# Designing an antibody against a GNAT family N-acetyltransferase

The target, a GNAT family N-acetyltransferase from a Bacteroidota bacterium: MLSKFQNEEAIANQIMDNYLYFLLRSSSNLGYLSVKAEDQHLFISKVYVKADARGRGYGKTLIEKAISVAKEHNLHSLRLTVYKYNLDTIAAYEKMGFIKNREVVADIGNGYVMDDYEMIHLLD

The starting antibody Fv, numbered sequentially along each chain: VH: EVQLVESGGGLVQPGGSLRLSCAASGFTVSRYAIHWVRQAPGKGLEWVGALYPGGATRYNSNLKSRFTISRDTSKNTVYLQMNSLRAEDTAVYYCARSLDTTSQGDLGYWGQGTLVTVSS VL: DIQMTQSPSSLSASVGDRVTITCRASESIQIALSWYQQKPGKAPKLLIYNAKILQSGVPSRFSGSGSGTDFTLTISSLQPEDFATYYCKQDYSTRSTFGQGTKVEIK

The predicted pose of the binder on its target:
Amino acid sequence: MLSKFQNEEAIANQIMDNYLYFLLRSSSNLGYLSVKAEDQHLFISKVYVKADARGRGYGKTLIEKAISVAKEHNLHSLRLTVYKYNLDTIAAYEKMGFIKNREVVADIGNGYVMDDYEMIHLLD
Amino acid sequence: EVQLVESGGGLVQPGGSLRLSCAASGFTVSRYAIHWVRQAPGKGLEWVGALYPGGATRYNSNLKSRFTISRDTSKNTVYLQMNSLRAEDTAVYYCARSLDTTSQGDLGYWGQGTLVTVSS
Amino acid sequence: DIQMTQSPSSLSASVGDRVTITCRASESIQIALSWYQQKPGKAPKLLIYNAKILQSGVPSRFSGSGSGTDFTLTISSLQPEDFATYYCKQDYSTRSTFGQGTKVEIK
């Protein structure tokens, strides 16, 4: 079941906004990558790996695909947002060359706002 | 073509109120972060506040009790409500849009500004 | 709130000069810094974001550098259209702040 931000309506809205989806496959679907190419950066909306496939480097593989897509589009950086208390995810992205660049505000519904970090990976 | 047009400026007495409008065209206002920035005559730029796509707002700490940012998506317009105006609020007020739908603070597009004068 | 201090407050330079403007943050802002140019009577124009990424349409004589607390805007060869006031802005915090500005005048 998708969250509010990734439910059927949210995915349909992202397709209308020209988001690109890439499947990670072997004999089965292992995960996916969702990105949007903006004028000068690639926004990473989702990096998902099935629970039973985690810990095998597939997250890094999806990020390497995102870097490839950004270079094909002559973009200068990759950007994503992470909930600031998701420390394991932040650490994993830091190992892949992302930095915590700024605080951002995410509206999560019902009048609540979560504090996210924007994480950025500059491309040369 | 992306455009932002401010309006609603003018002369107002101290203690008064004024609502500025930022009419947007070429994009949907609720999909971008929209900021207000002001500049007193002969002075530098001062950030006033921002309205984010999800509806959250942030304000300059010195202004938050008197200023409110809102939007009307049916008119594709963002507003700055200014209350209890003081002489030091005299400035040109700009609205500005973020570079794209996923960034929040890099102000790639600006209106031409509207002058607010607070004077007896 | 994060304070941004620019130096110098103003400078005079000749066409062709290399011009350097600095901006210092009161605490680390990583690379969450942008530079703006403003000519008299005009709205500001974004030049550089994320400390060093040149905005589309901005001439390559403009460059940015720095991270953390110390940042530099450089104009490698000043042109007549470059005299203006330059501002840095931090967006590390959701409460943005501008530097006080640097006025560049041509001798």

All structures and outcomes here are computed, not measured, and real binding may differ.

Variant 1. Mutating L:isoleucine 29 to leucine is predicted to be harmless. (H: and L: mark the antibody's heavy and light chains; unprefixed residues are the target's.) Either isomer only grazes Asn101 from CDR-L1, so little depends on the choice. The starting design remains the incumbent, the best so far.

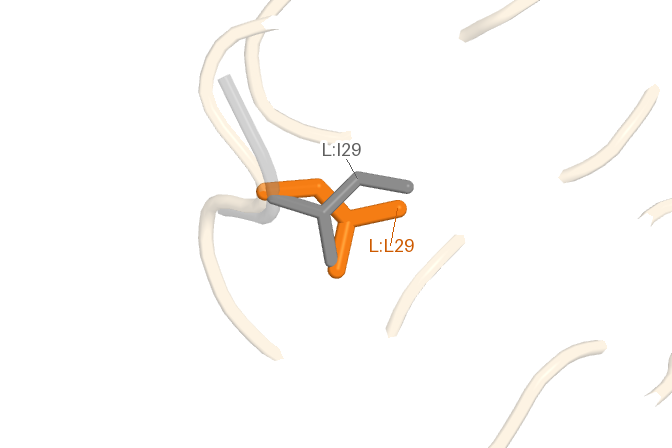
L:isoleucine 29 to leucine, with no target residue near enough to draw; close-ups show old side chains gray, new ones orange and target residues blue. The close-ups each come from a single predicted structure, whose polar contacts are dashed; the text counts only contacts that most of the models share.

Variant 2. Changing H:threonine 102 to valine, in CDR-H3, is expected to hurt. Threonine hydrogen-bonds to His41 and Arg79 while resting against Phe43. Valine has nearly the same shape and touches Phe43 and Arg79, but the hydrogen bonds disappear, as does that from H:Thr101 to Lys36. The hydroxyl therefore seems important, and threonine stays.

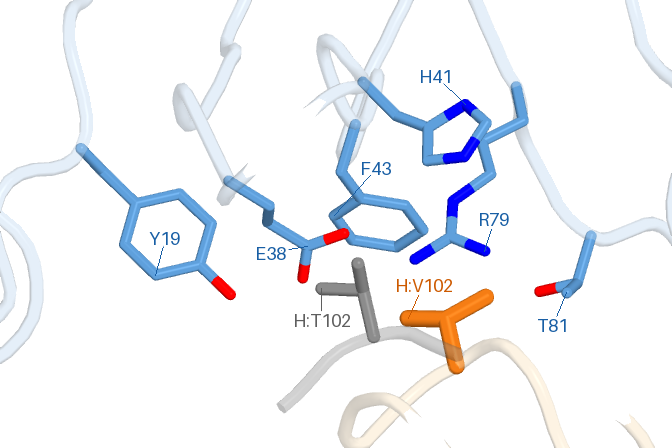
H:threonine 102 to valine, with nearby target residues including His41, Phe43 and Arg79.

Variant 3. Together, L:isoleucine 31 to histidine and L:tyrosine 49 to histidine are predicted to be harmful. In CDR-L1, L:Ile31 lies against a hydrophobic patch of Ile99, Ile120 and Leu122; the more polar histidine reaches only Ile99 of these. At framework position 49, histidine still touches Gln40 but loses tyrosine's hydrogen bond. Either loss could contribute, and both mutations are dropped.

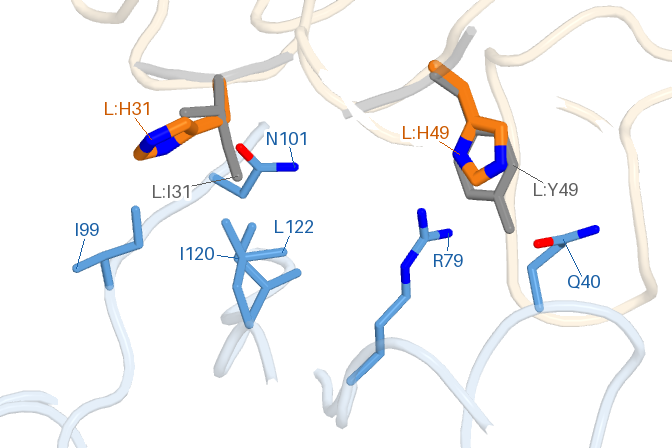
L:isoleucine 31 to histidine and L:tyrosine 49 to histidine, with Gln40, Ile99, Ile120 and Leu122.

Variant 4. Pairing H:aspartate 106 to glutamate with L:serine 93 to lysine is expected to help. In CDR-H3, aspartate forms a salt bridge with Arg102 alone, whereas the longer glutamate also reaches Arg79. In CDR-L3, serine scarcely meets Glu103, but lysine lies along it and forms a salt bridge. Better charge pairing plausibly explains the gain, though neither mutation can be credited separately. Both enter the new incumbent.

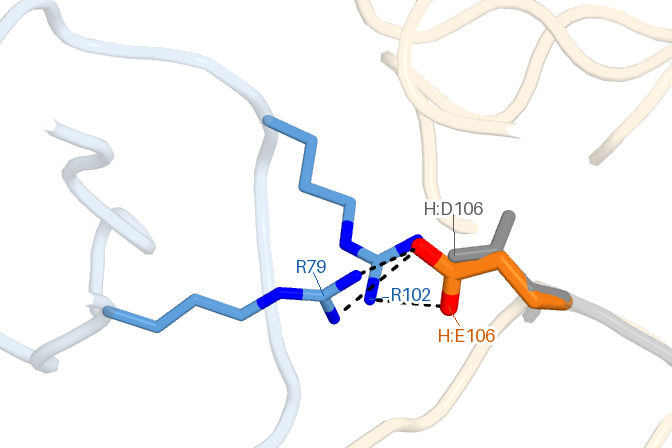
H:aspartate 106 to glutamate, with Arg79 and Arg102.

Variant 5. The CDR-H3 mutations H:aspartate 100 to arginine and H:serine 103 to leucine are predicted to be harmful together. Arginine replaces an acid uncomfortably near Glu38 and makes a salt bridge with Asp39. Leucine, however, trades serine's hydrogen bond to Arg79 for packing against His41 and Arg79. The bonds from H:Thr101 to Lys36 and H:Thr102 to His41 also go. Disturbing this polar network may outweigh the new charge pair. The incumbent stands.

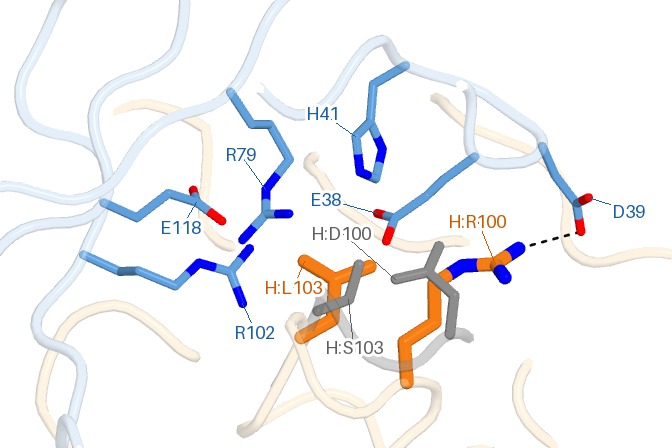
H:aspartate 100 to arginine and H:serine 103 to leucine, with Glu38, Asp39, His41 and Arg79.

Variant 6. Combining L:tyrosine 49 to phenylalanine with L:leucine 54 to phenylalanine is predicted to be harmless. Both positions lose a hydrogen bond to Gln40, one from the tyrosine hydroxyl and one from the CDR-L2 backbone, although L:Phe49 still leans on that residue. These bonds seem dispensable, which points tentatively to position 31 as the problem in variant 3. Neither mutation is kept.

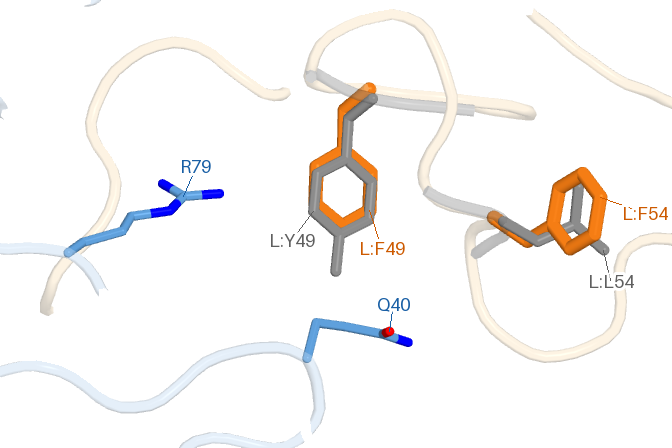
L:tyrosine 49 to phenylalanine and L:leucine 54 to phenylalanine, with Gln40 and Arg79.

Variant 7. Reverting H:glutamate 106 to aspartate while changing L:isoleucine 53 to phenylalanine is expected to make little difference. Aspartate gives up the salt bridge with Arg79, while the larger ring in CDR-L2 keeps contact with His76 and adds Leu122. The effects may cancel, or both may be small. The incumbent is unchanged.

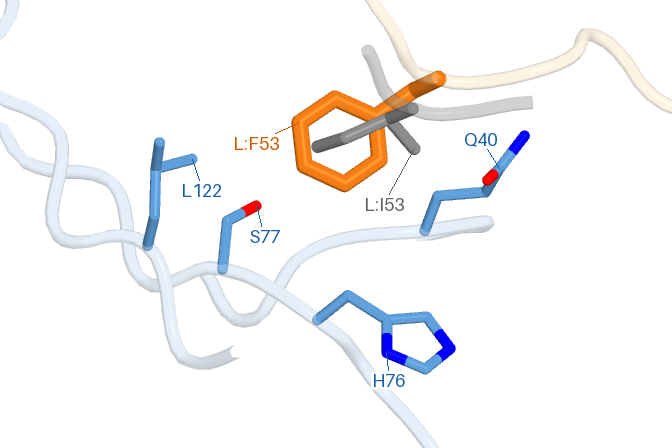
L:isoleucine 53 to phenylalanine, with Gln40, His76, Ser77 and Leu122.

Variant 8. On its own, L:isoleucine 53 to threonine is predicted to be harmless. The smaller, polar side chain still sits against His76, and the backbone of L:Ser56 gains a hydrogen bond to Gln40. The position appears tolerant, but with no clear gain the incumbent keeps isoleucine.

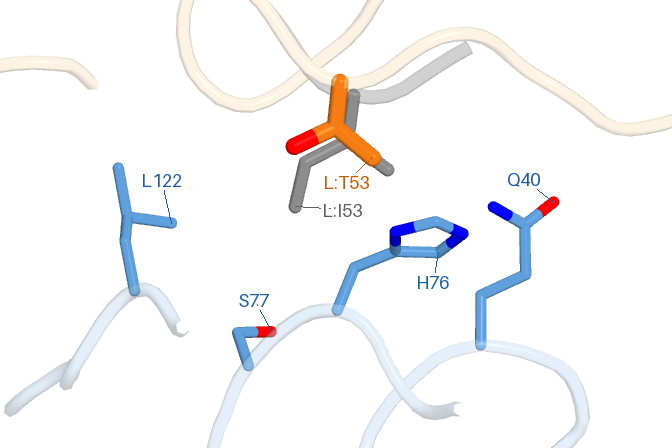
L:isoleucine 53 to threonine, with Gln40, His76, Ser77 and Leu122.

Variant 9. Introducing H:aspartate 100 to asparagine and H:threonine 102 to glutamate is expected to hurt badly. Asparagine removes one negative charge near Glu38, along with most of its contact, but glutamate puts another against that same residue. Threonine's hydrogen bonds to Glu38 and His41 vanish, and both H:Ser103 and H:Glu106 lose their links to Arg79. Repulsion and a disrupted network are plausible causes, consistent with variant 2, though the mutations are not separated here. Both are discarded.

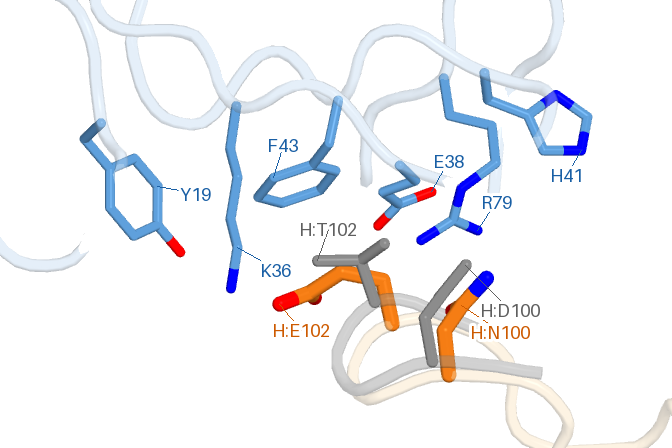
H:threonine 102 to glutamate and H:aspartate 100 to asparagine, with Lys36, Glu38, His41, Phe43 and Arg79.

Variant 10. Applied to the present incumbent, L:isoleucine 29 to leucine is predicted to be harmless. As in variant 1, both side chains merely brush Asn101, and isoleucine is retained.

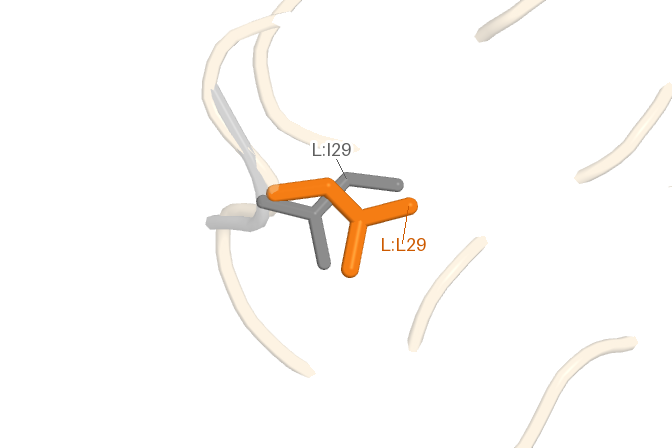
L:isoleucine 29 to leucine, with no target residue close enough to show.

Variant 11. Joining H:glycine 105 to isoleucine with L:isoleucine 53 to threonine is expected to help. Glycine offers Arg102 almost nothing, whereas isoleucine gives CDR-H3 a nonpolar surface to lay against it. L:Thr53 leaves His76 and only skims Gln40. Since threonine alone is neutral in variant 8, the gain probably comes from H:Ile105. It comes even though H:Glu106 loses its salt bridge with Arg102 and approaches the like-charged Glu118. Both mutations are carried forward.

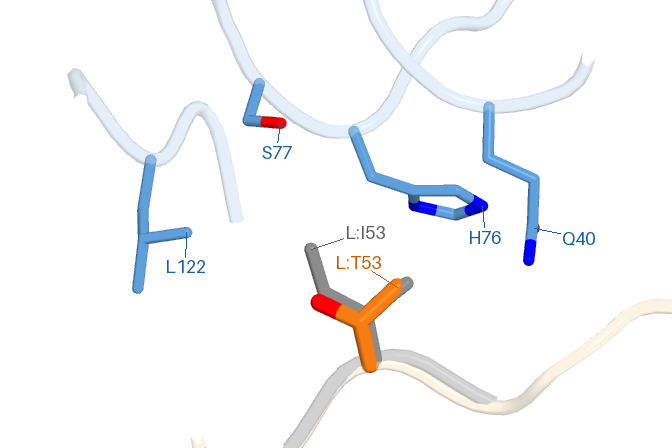
L:isoleucine 53 to threonine, with Gln40, His76, Ser77 and Leu122.

Variant 12. The single CDR-L3 mutation L:aspartate 91 to glutamate is predicted to be helpful. In the incumbent, aspartate hardly reaches Arg102. Glutamate, one methylene longer, forms a salt bridge with it, along with a backbone hydrogen bond. H:Glu106 also recovers its bridge to Arg102, and L:Asn50 hydrogen-bonds to Asn101 and Arg102. The charge is unchanged, so reach is the likely explanation. This variant becomes the incumbent.

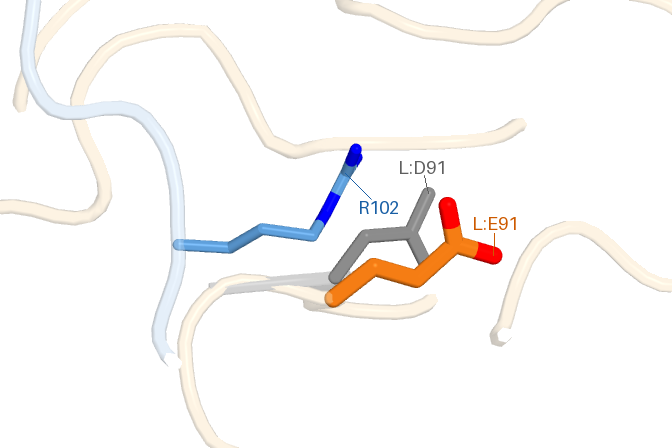
L:aspartate 91 to glutamate, with Arg102.

Variant 13. Making H:glutamine 104 to valine and L:lysine 93 to asparagine together is predicted to be very harmful. Glutamine lies against Val105 and hydrogen-bonds to its backbone, while the shorter valine makes no lasting target contact. Asparagine loses lysine's packing and salt bridge with Glu103. Two holds on the same target strand go at once, and their shares of the loss are unknown. The incumbent keeps both original residues.

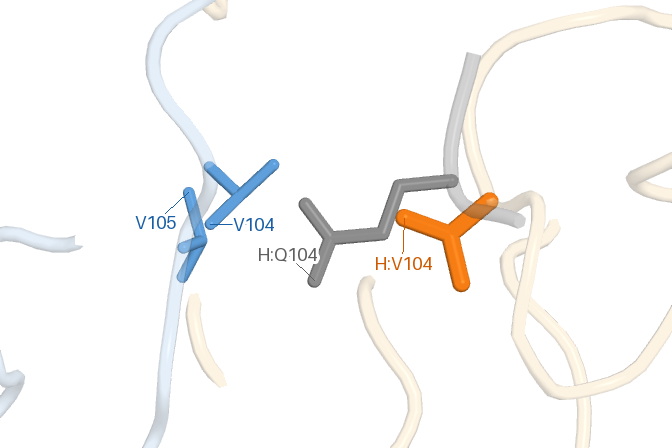
H:glutamine 104 to valine, with Val104 and Val105.

Variant 14. Trimming H:isoleucine 105 to valine is predicted to be harmless. Valine still rests on Arg102, although H:Gln104 no longer packs against Val105. Either branched hydrophobic residue seems sufficient, and isoleucine stays.

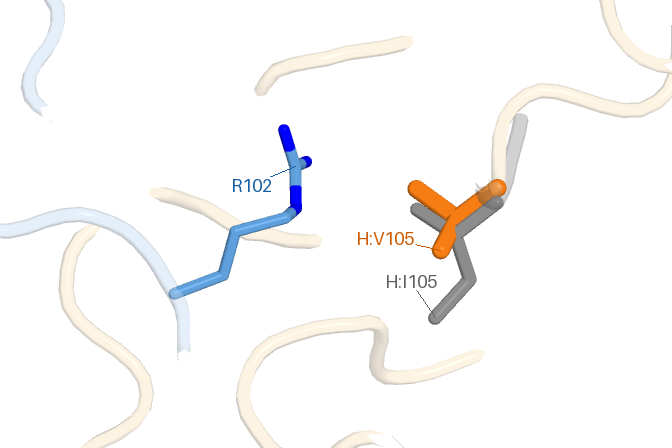
H:isoleucine 105 to valine, with Arg102.

Variant 15. The combination of H:proline 53 to isoleucine and L:tyrosine 92 to arginine is expected to hurt. In CDR-L3, tyrosine lies across Asn101 and Arg102. Arginine keeps the backbone pairing with Glu103 but exchanges that packing for hydrogen bonds to the backbone of Lys100 and Asn101, perhaps a poor trade. Neither residue at position 53 of CDR-H2 steadily touches the target, so contacts cannot reveal its part. Both mutations are rejected.

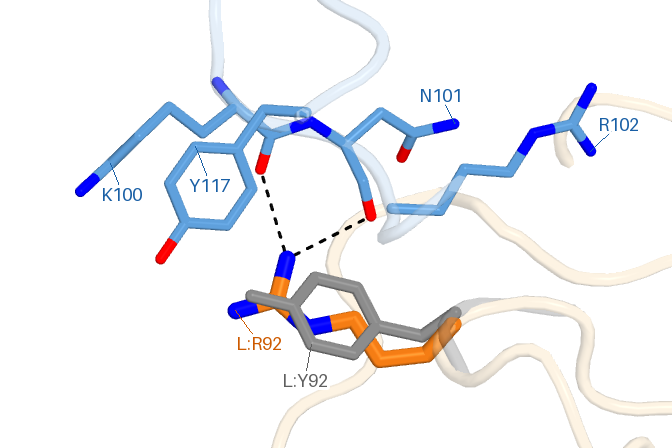
L:tyrosine 92 to arginine, with Lys100, Asn101, Arg102 and Tyr117.

The best design overall is variant 12, predicted to be far better than the start, with a confidently modelled interface. It carries H:Ile105, H:Glu106, L:Thr53, L:Glu91 and L:Lys93.

Its sequence: VH: EVQLVESGGGLVQPGGSLRLSCAASGFTVSRYAIHWVRQAPGKGLEWVGALYPGGATRYNSNLKSRFTISRDTSKNTVYLQMNSLRAEDTAVYYCARSLDTTSQIELGYWGQGTLVTVSS VL: DIQMTQSPSSLSASVGDRVTITCRASESIQIALSWYQQKPGKAPKLLIYNAKTLQSGVPSRFSGSGSGTDFTLTISSLQPEDFATYYCKQEYKTRSTFGQGTKVEIK

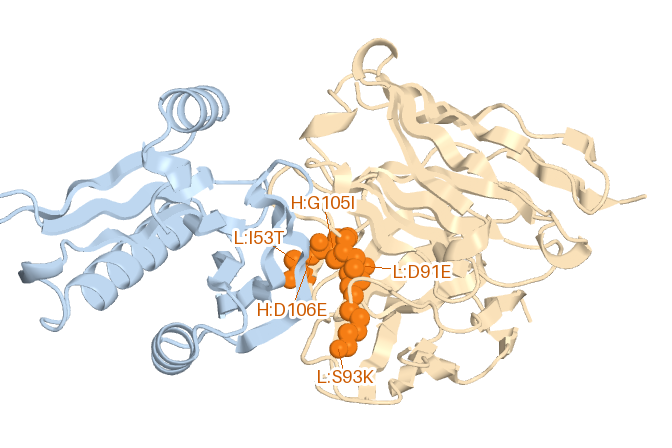
The final complex, with the target pale blue, the antibody pale orange and the side chains that differ from the start as orange spheres.

The predictions favor a binder that grips the target strand from Ile99 to Val105, above all at Arg102. That arginine is best served by an acid with enough reach at L:Glu91, supported by H:Glu106, and a branched hydrophobic residue at H:Ile105, where valine also serves. Along the strand, the favored designs have a positive charge facing Glu103 (L:Lys93), an aromatic ring over Asn101 and Arg102 (L:Tyr92), a long amide reaching the backbone of Val105 (H:Gln104) and an aliphatic side chain on Ile99 and Leu122 (L:Ile31). The evidence for these four comes only from paired mutations.

Around Lys36, Glu38, His41 and Arg79, the predictions favor small hydroxyl-bearing residues, most clearly H:Thr102, flanked by H:Thr101 and H:Ser103. They argue against replacing these hydrogen bonds with nonpolar bulk, putting an acid at heavy position 102, or shortening the side chains that reach Glu103 and Val105. L:Ile29, L:Ile53 or its threonine replacement, and the hydrogen bonds to Gln40 appear to matter much less.